Shaping an antibody against region 4 of a sigma factor

A tyrosine, the only one in our target, stands at the start of a helix, between a short loop and a proline. The target is an RNA polymerase sigma factor 70 region 4 type 2 domain-containing protein from Sphingomonadaceae, possibly just one domain of it. Our binder is an antibody Fv.

The target sequence is: MTGIDEDPDRIRAAVAALPEPMRSVFRLHSADGLDYPTIGNRLGISVCEVERQLAAAIVEIGRTLSNAPDG

The starting antibody is: VH: EVQLVQSGAEVKKPGESLKISCKGSGYTSIFSPIGWVRQMPGKGLEWMGIIQLFFEVTRYSPSFQGQVTISADKSITTAYLQWSSLKASDTAMYYCARANAFSRTGYDYWGQGTLVTVSS VL: DIVMTQTPLSSPVTLGQPASISCRSSQSLALGADSSALSWLQQRPGQPPRLLIYKASNRFSGVPDRFSGSGAGTDFTLKISRVEAEDVGVYYCMQLYVLPGTFGGGTKVEIK

The predicted pose of the binder on its target:
């Protein structure tokens, strides 16, 4: 599932549905372009936790996008 | 399978503009940033910058800030590197590479390279 | 910027013998107790770079087990247990832990 196959609004909704701190980590990394240490400092979590949360966010977004809405 | 396919080699004159492309396909390309790397003839690798395709957020190496433009068209999963006015010193091989969204330690897949030759 | 320093610059090796390449970063790349954000790349003559090792010690898919990575924090080593003809090329360490991303200067492995 890549750019031209997905409605941008579905992607934004999947990101918005992420639980915290997963959503904050994903947005700081992917939307604000920040590196791991900067994200960790901003959120008060370790770099190891930043890595874990980003990985979880990407998995969760993929799972959400694989679930088709009722149509 | 993940693939990064770059546009073909270019032969240009100083002062001309140029835009080269890197099209991604396969799993996860919109979530993984794409970086651009320069390799001057006989030299090492130089990091130019990186773009997150979906959000179109770009970060540049200080050495390349203002020298090139990195952009994207997320609808076709494509990143671009462009010059408004080429110099002979821009002669190099240019690679795109995907930052691995899961490992986050470097570039896991690389494009084949685009040779740019700038000469009178 | 994180400076990545590789040694040696050139490593001529007899076929079948080991090679060892060192990379030192100017700042810690630690992600945790047992993990560091350090990658090793191989560039064969005339080819694009390819990923060999990620997170200091993990072999990427399709990479032969004669390649191994070790180290943590600021000091890292890539080893080739028995160099083969196809291993000729330039090896780079790199990091994307802190932006801007940076590469080591490269180590040329060649058969003598």
């Amino acid at each position: 599932m890549t750019g031209i196959d997905e409605d941008p609004d579905r992607i934004r909704a999947a990101v918005a549905a992420l639980p915290e701190p997963m959503r904050s980590v994903f947005r700081l990394h992917s939307a604000d372009g920040l590196d791991y240490p900067t994200i960790g400092n901003r959120l008060g979590i370790s770099v190891c936790e930043v890595e874990r949360q980003l990985a979880a966010a990407i998995v969760e977004i993929g799972r959400t996008l694989s679930n088709a809405p009722d149509g | 399978e993940v693939q990064l396919v770059q546009s073909g080699a270019e032969v240009k004159k100083p002062g001309e503009s140029l835009k080269i492309s890197c099209k991604g396909s396969g799993y996860t390309s919109i979530f993984s940033p794409i970086g651009w790397v320069r390799q001057m003839p006989g030299k090492g690798l130089e990091w130019m910058g990186i773009i997150q395709l979906f959000f179109e957020v770009t970060r540049y190496s200080p050495s390349f800030q203002g020298q090139v433009t990195i952009s994207a068209d997320k609808s076709i999963t494509t990143a671009y590197l462009q010059w408004s006015s080429l110099k002979a010193s821009d002669t190099a091989m240019y690679y795109c590479a995907r930052a691995n969204a899961f490992s986050r330690t470097g570039y896991d897949y690389w494009g084949q390279g685009t040779l740019v030759t700038v000469s009178s | 910027d994180i400076v990545m320093t590789q040694t040696p610059l050139s490593s001529p090796v007899t076929l079948g013998q080991p090679a060892s390449i060192s990379c030192r970063s100017s700042q810690s790349l630690a992600l945790g107790a047992d993990s560091s954000a350090l990658s090793w790349l191989q560039q064969r003559p005339g080819q694009p770079p390819r990923l060999l090792i990620y997170k200091a010690s993990n072999r990427f898919s399709g990479v032969p087990d004669r390649f191994s990575g070790s180290g943590a924090g600021t000091d890292f080593t890539l080893k080739i247990s028995r160099v083969e003809a196809e291993d000729v090329g330039v090896y780079y360490c790199m990091q994307l832990y802190v932006l801007p991303g940076t590469f080591g200067g490269g180590t040329k492995v060649e058969i003598k």

Numbering runs sequentially along each chain, without an antibody scheme. Antibody residues are marked heavy-chain or light-chain, and each design is compared with the reference, the best one so far. All structures and binding effects here are computed, so experiments might show something different.

Design 1. Predicted affinity following F to A at heavy-chain position 54 turns out lower. In the reference, this CDR-H2 phenylalanine rests against target P8 and I11, a nonpolar patch on a helix. The alanine variant cannot be placed reliably, but a lone methyl group probably leaves that patch uncovered.

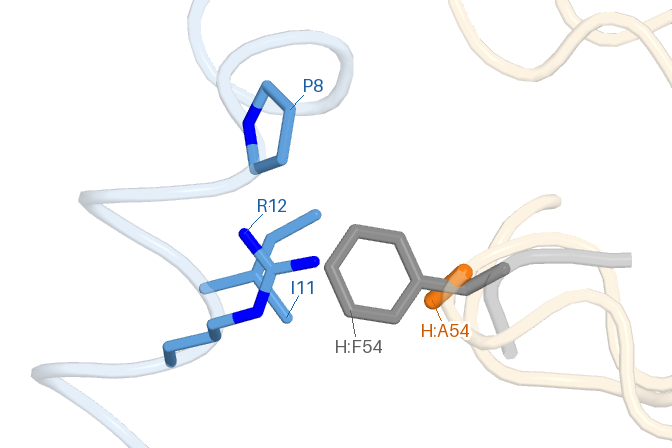
F to A at heavy-chain position 54, with the old side chain gray, the new one orange, and target P8, I11 and R12 blue. These views use one predicted model apiece and draw its polar contacts as dashes; the text counts only contacts that most of the models share.

Design 2. It is V to R at light-chain position 98 that we evaluate next, and the result is a tighter predicted binder than the reference. Both side chains lie against target P37, so the contacts alone do not explain the gain. Arginine may keep that packing while bringing positive charge toward target D35. We carry this CDR-L3 substitution forward.

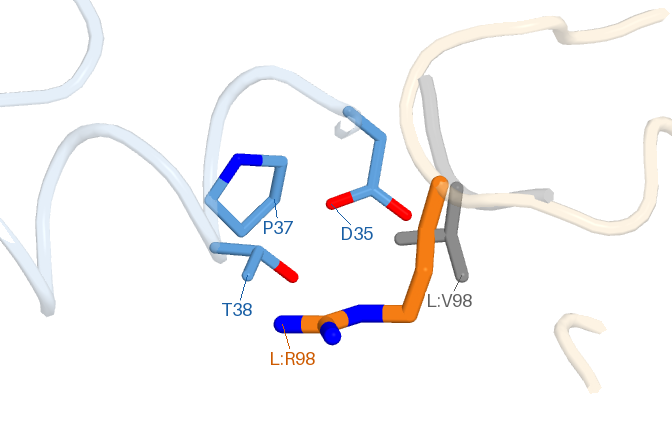
V to R at light-chain position 98, with target D35, P37 and T38.

Design 3. In the predictions, T to Y at heavy-chain position 28 appears to compromise binding. The CDR-H1 threonine only grazes target T2, and tyrosine merely brushes target T2 and I4. The larger ring finds little to hold, though why it does worse is unclear.

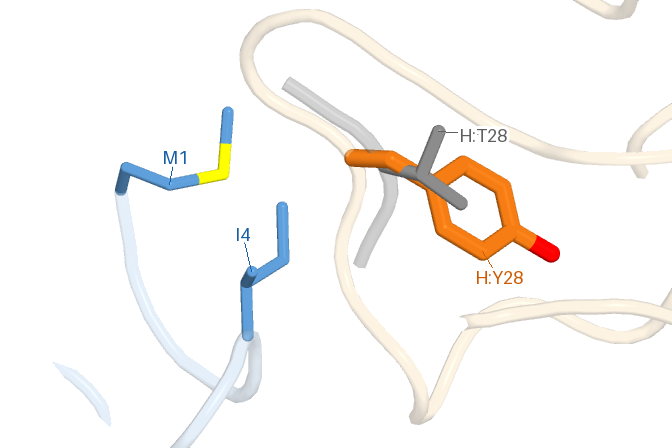
T to Y at heavy-chain position 28, with target M1 and I4.

Design 4. In models of the complex, F to A at heavy-chain position 54, now alongside light-chain R98, binds less favorably than the reference. Phenylalanine covers target P8 and I11, whereas alanine makes no lasting contact. The same result in both backgrounds suggests that this patch needs a side chain large enough to reach it.

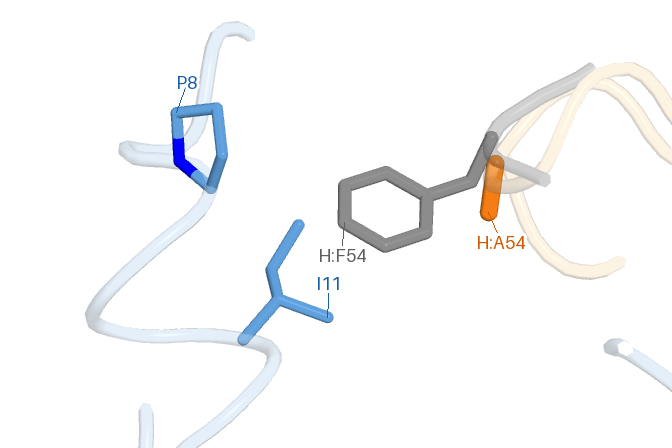
F to A at heavy-chain position 54, with target P8 and I11.

Design 5. The variant with S to Y at heavy-chain position 103 shows essentially unchanged predicted binding. The backbone of this CDR-H3 serine hydrogen-bonds to target Y36, our opening tyrosine. Its replacement has no persistent contact, but neighboring heavy-chain F102 gains packing against target V59, which may compensate. We keep serine.

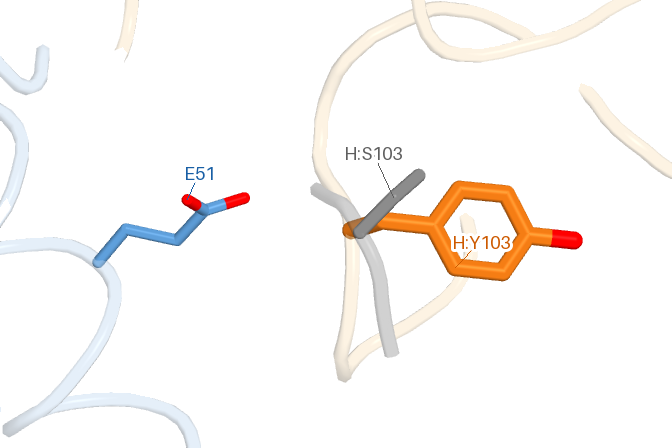
S to Y at heavy-chain position 103, with target E51.

Design 6. Computed affinity following Y to K at light-chain position 97 turns out far lower. The CDR-L3 tyrosine lies across target P37 and V47, while the lysine variant has no dependable placement. A flexible, charged side chain is presumably a poor substitute for a broad ring on this nonpolar surface.

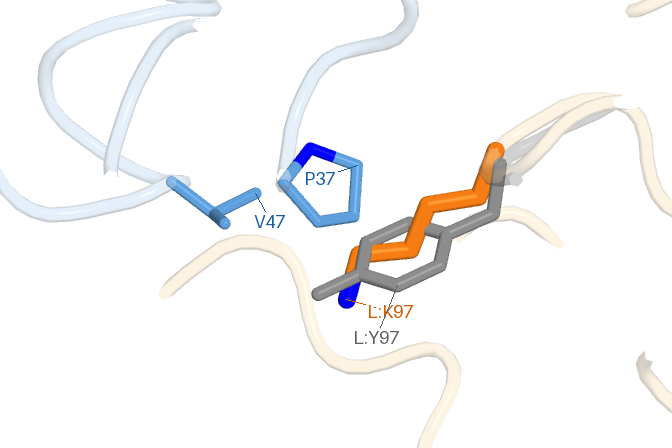
Y to K at light-chain position 97, overlaid on the earlier pose, with target P37 and V47.

Design 7. Here it is F to Y at heavy-chain position 31 under evaluation, and the antibody is predicted to bind more loosely. The CDR-H1 phenylalanine nestles among target I11, F26 and I61. Tyrosine only skims target I61 and L65, the antibody shifts, and heavy-chain I30 loses its packing against target I4. The added hydroxyl is probably costly to bury in so oily a pocket.

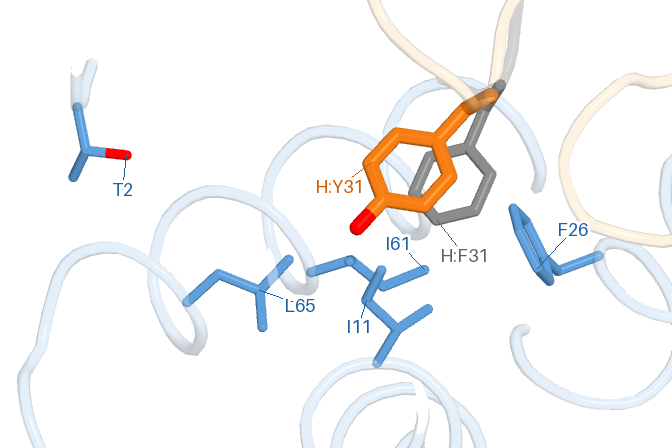
F to Y at heavy-chain position 31, with target I11, F26, I61 and L65.

Design 8. By the calculations, S to G at heavy-chain position 103 appears to compromise binding severely. No trustworthy pose emerges, so we cannot follow the backbone hydrogen bond to target Y36. Tyrosine at this position gives up that bond without a net penalty, so a likelier explanation is that glycine makes the loop too flexible.

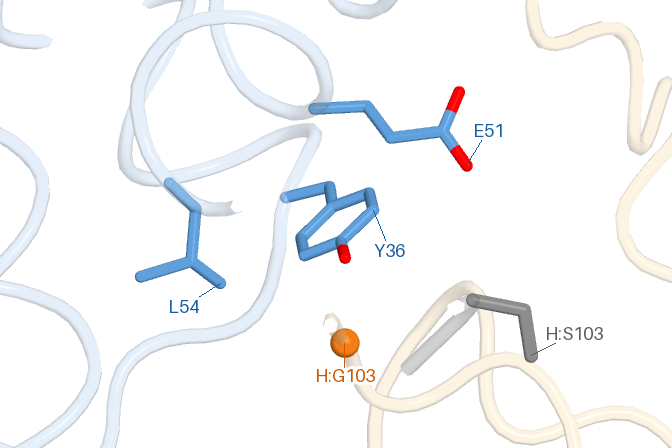
S to G at heavy-chain position 103, overlaid on the earlier pose, with target Y36, E51 and L54.

Design 9. Modelled with the target, the variant combining L to Y at heavy-chain position 53 and S to W at heavy-chain position 103 binds far less favorably. In the reference, the leucine has no regular target contact and the serine backbone bonds to target Y36. The variant's pose is uncertain. Added bulk may disturb the loops, but we cannot blame either substitution alone.

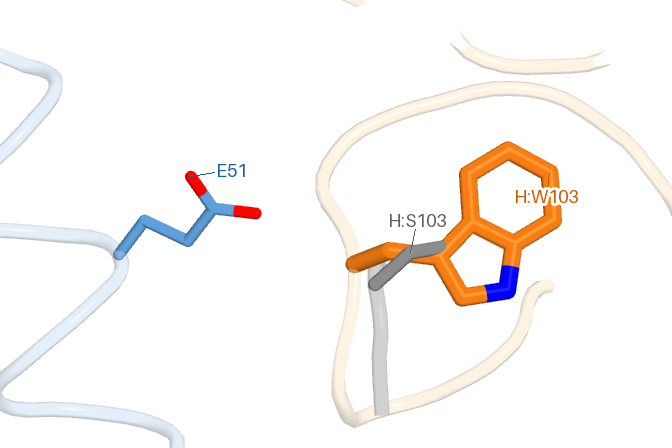
S to W at heavy-chain position 103, with target E51.

Design 10. The variant with G to L at light-chain position 32 shows much poorer predicted binding. This CDR-L1 glycine lightly touches target C48, which shares a backbone hydrogen bond with light-chain L31. Leucine might crowd that close approach or disfavor a turn that glycine allows; without a reliable pose, we cannot tell.

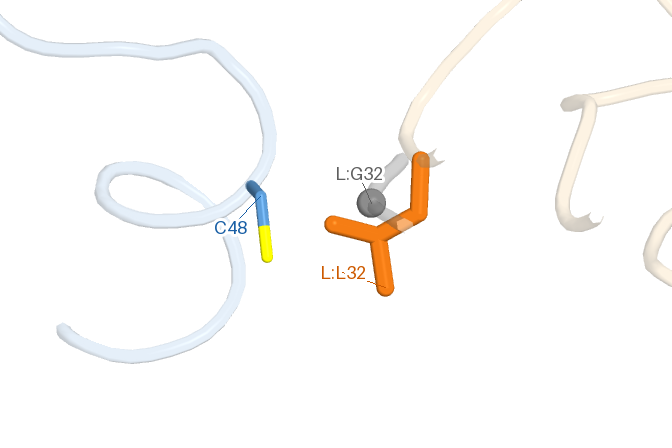
G to L at light-chain position 32, with target C48.

Design 11. Predicted affinity following A to I at heavy-chain position 101, together with F to V at heavy-chain position 102, turns out higher. In the reference model, the alanine grazes target I58 and the phenylalanine holds no consistent contact. Afterward, both new residues brush target Y36, the valine also reaches target L54, and heavy-chain F31 gains packing against target I58. These branched side chains may seat CDR-H3 better against the helices. We carry both forward, without knowing their separate contributions.

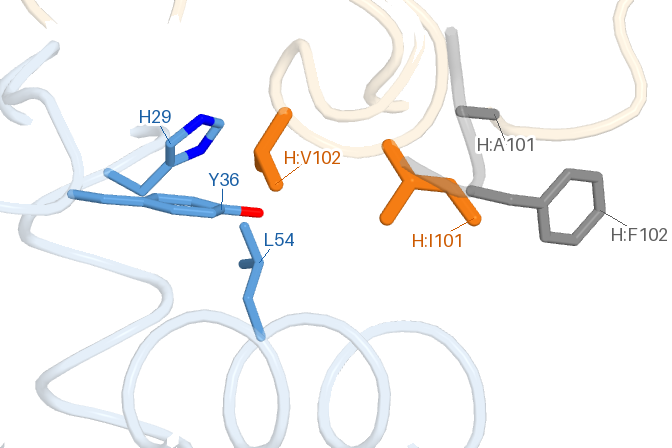
A to I and F to V at heavy-chain positions 101 and 102, with the old binder overlaid on the new pose beside target H29, Y36 and L54.

Design 12. Now it is Y to A at light-chain position 97 that we evaluate, and we get a far looser predicted binder. Alanine contacts target Y36 and forms a backbone-to-backbone hydrogen bond with it, but the packing against target P37 and V47 disappears, and light-chain R98 loses a contact with target D35. Taken with the lysine result, this points to the value of the ring.

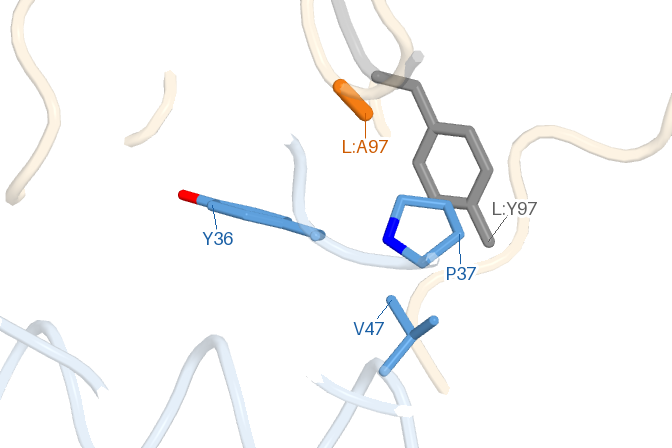
Y to A at light-chain position 97, with target Y36, P37 and V47.

Design 13. In the predictions, pairing V to N at heavy-chain position 57 with L to N at light-chain position 99 appears to be neutral. The heavy-chain asparagine keeps contact with target A31 but lets go of target D32. The light-chain asparagine retains its backbone hydrogen bond to target D35 and adds a bond to the backbone of target G33. Gain and loss may cancel, and we keep neither substitution.

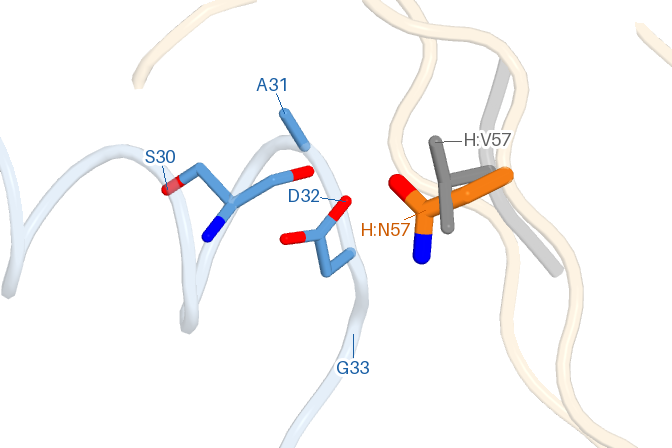
V to N at heavy-chain position 57, with target S30, A31, D32 and G33.

Design 14. In the modelled complex, the variant with Q to N at heavy-chain position 52 binds about as favorably as the reference. Either amide sits against target S30, suggesting that the shorter one reaches far enough. Light-chain L31 loses its packing against target Y36 with no evident net cost. Glutamine stays.

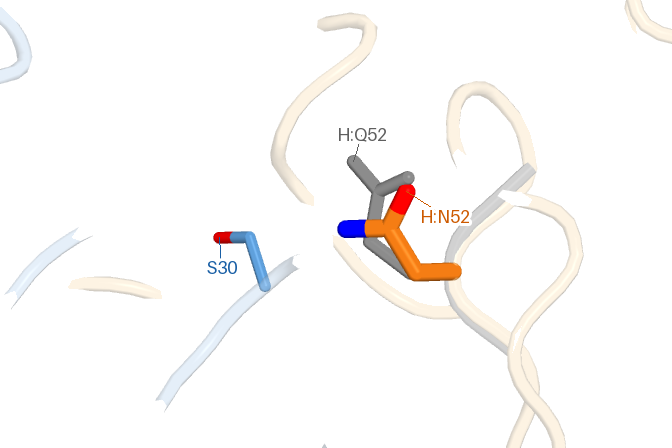
Q to N at heavy-chain position 52, with target S30.

Design 15. The variant with P to W at heavy-chain position 33 shows better predicted binding. Proline has no sustained target contact, whereas tryptophan spreads over target H29, S30 and G33, where a helix runs into a loop. Heavy-chain S29 also gains hydrogen bonds to target E6, and heavy-chain I30 meets target F26, although heavy-chain F31 leaves target I11. The broad indole seems to fill unused space and reseat CDR-H1. This becomes the reference.

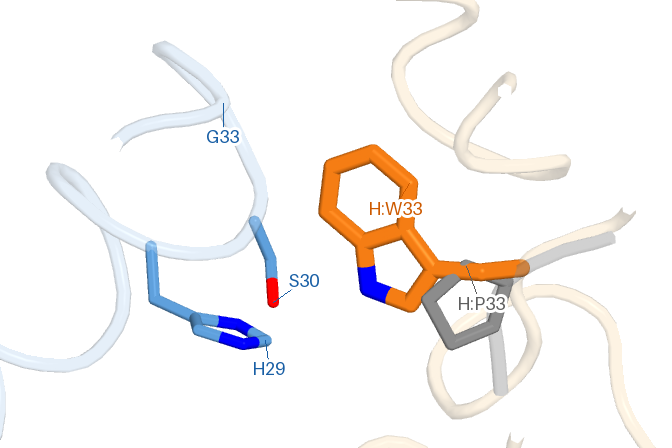
P to W at heavy-chain position 33, with target H29, S30 and G33.

Design 16. Computed affinity following S to F at heavy-chain position 29, with V to I at heavy-chain position 102, turns out lower. Serine's hydrogen bonds to target E6 give way to simple packing, and isoleucine loses the contact that valine now makes with target I58. Heavy-chain F54 also parts from target R12. A carboxylate probably prefers a hydroxyl to a phenyl ring, but either substitution could be responsible.

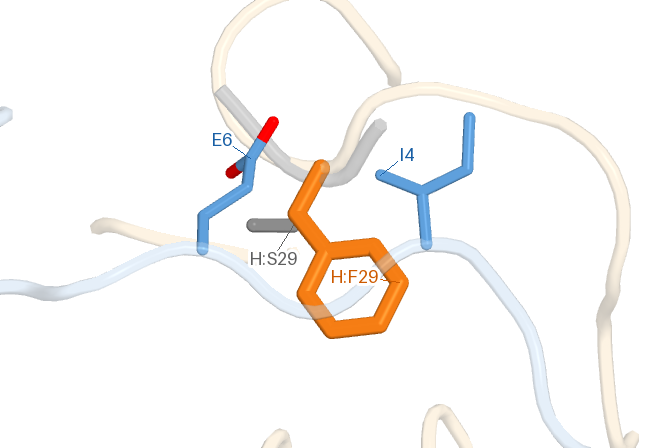
S to F at heavy-chain position 29, with target I4 and E6.

The best of the series is design 15, predicted to bind far better than the start. It carries light-chain R98 and heavy-chain W33, I101 and V102.

Its sequence is: VH: EVQLVQSGAEVKKPGESLKISCKGSGYTSIFSWIGWVRQMPGKGLEWMGIIQLFFEVTRYSPSFQGQVTISADKSITTAYLQWSSLKASDTAMYYCARANIVSRTGYDYWGQGTLVTVSS VL: DIVMTQTPLSSPVTLGQPASISCRSSQSLALGADSSALSWLQQRPGQPPRLLIYKASNRFSGVPDRFSGSGAGTDFTLKISRVEAEDVGVYYCMQLYRLPGTFGGGTKVEIK

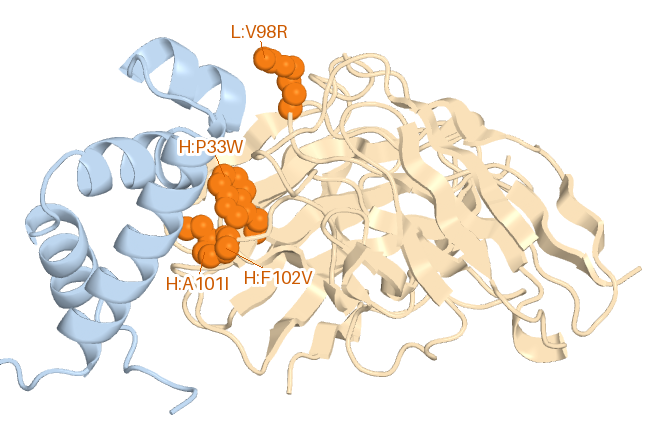
The whole final complex, with the target pale blue, the binder pale orange, and side chains that differ from the start as orange spheres.

So what does this target want? The predictions favor nonpolar cover for its helices: heavy-chain F54 over target P8 and I11, and heavy-chain I30 and F31 against the cluster of target I11, F26, I58 and I61. The branched pair of heavy-chain I101 and V102 meets target I58, with the isoleucine also reaching target F26, H29 and L54. Broad rings are favored at heavy-chain position 33, over target H29, S30 and G33, and at light-chain position 97, over target P37 and V47.

Around that packing, the predictions favor arginine at light-chain position 98, beside target D35 and P37. The final model also has hydrogen bonds from heavy-chain S29 to target E6 and from heavy-chain R104 to target H29, plus a salt bridge from light-chain K55 to target E51, though none is tested alone. Heavy-chain positions 52 and 57 and light-chain position 99 appear to tolerate asparagine.

The predictions argue against removing the rings at heavy-chain position 54 or light-chain position 97, adding a hydroxyl at heavy-chain position 31, or placing tyrosine at heavy-chain position 28. They also favor care with loop shape: keep glycine at light-chain position 32, and avoid it at heavy-chain position 103.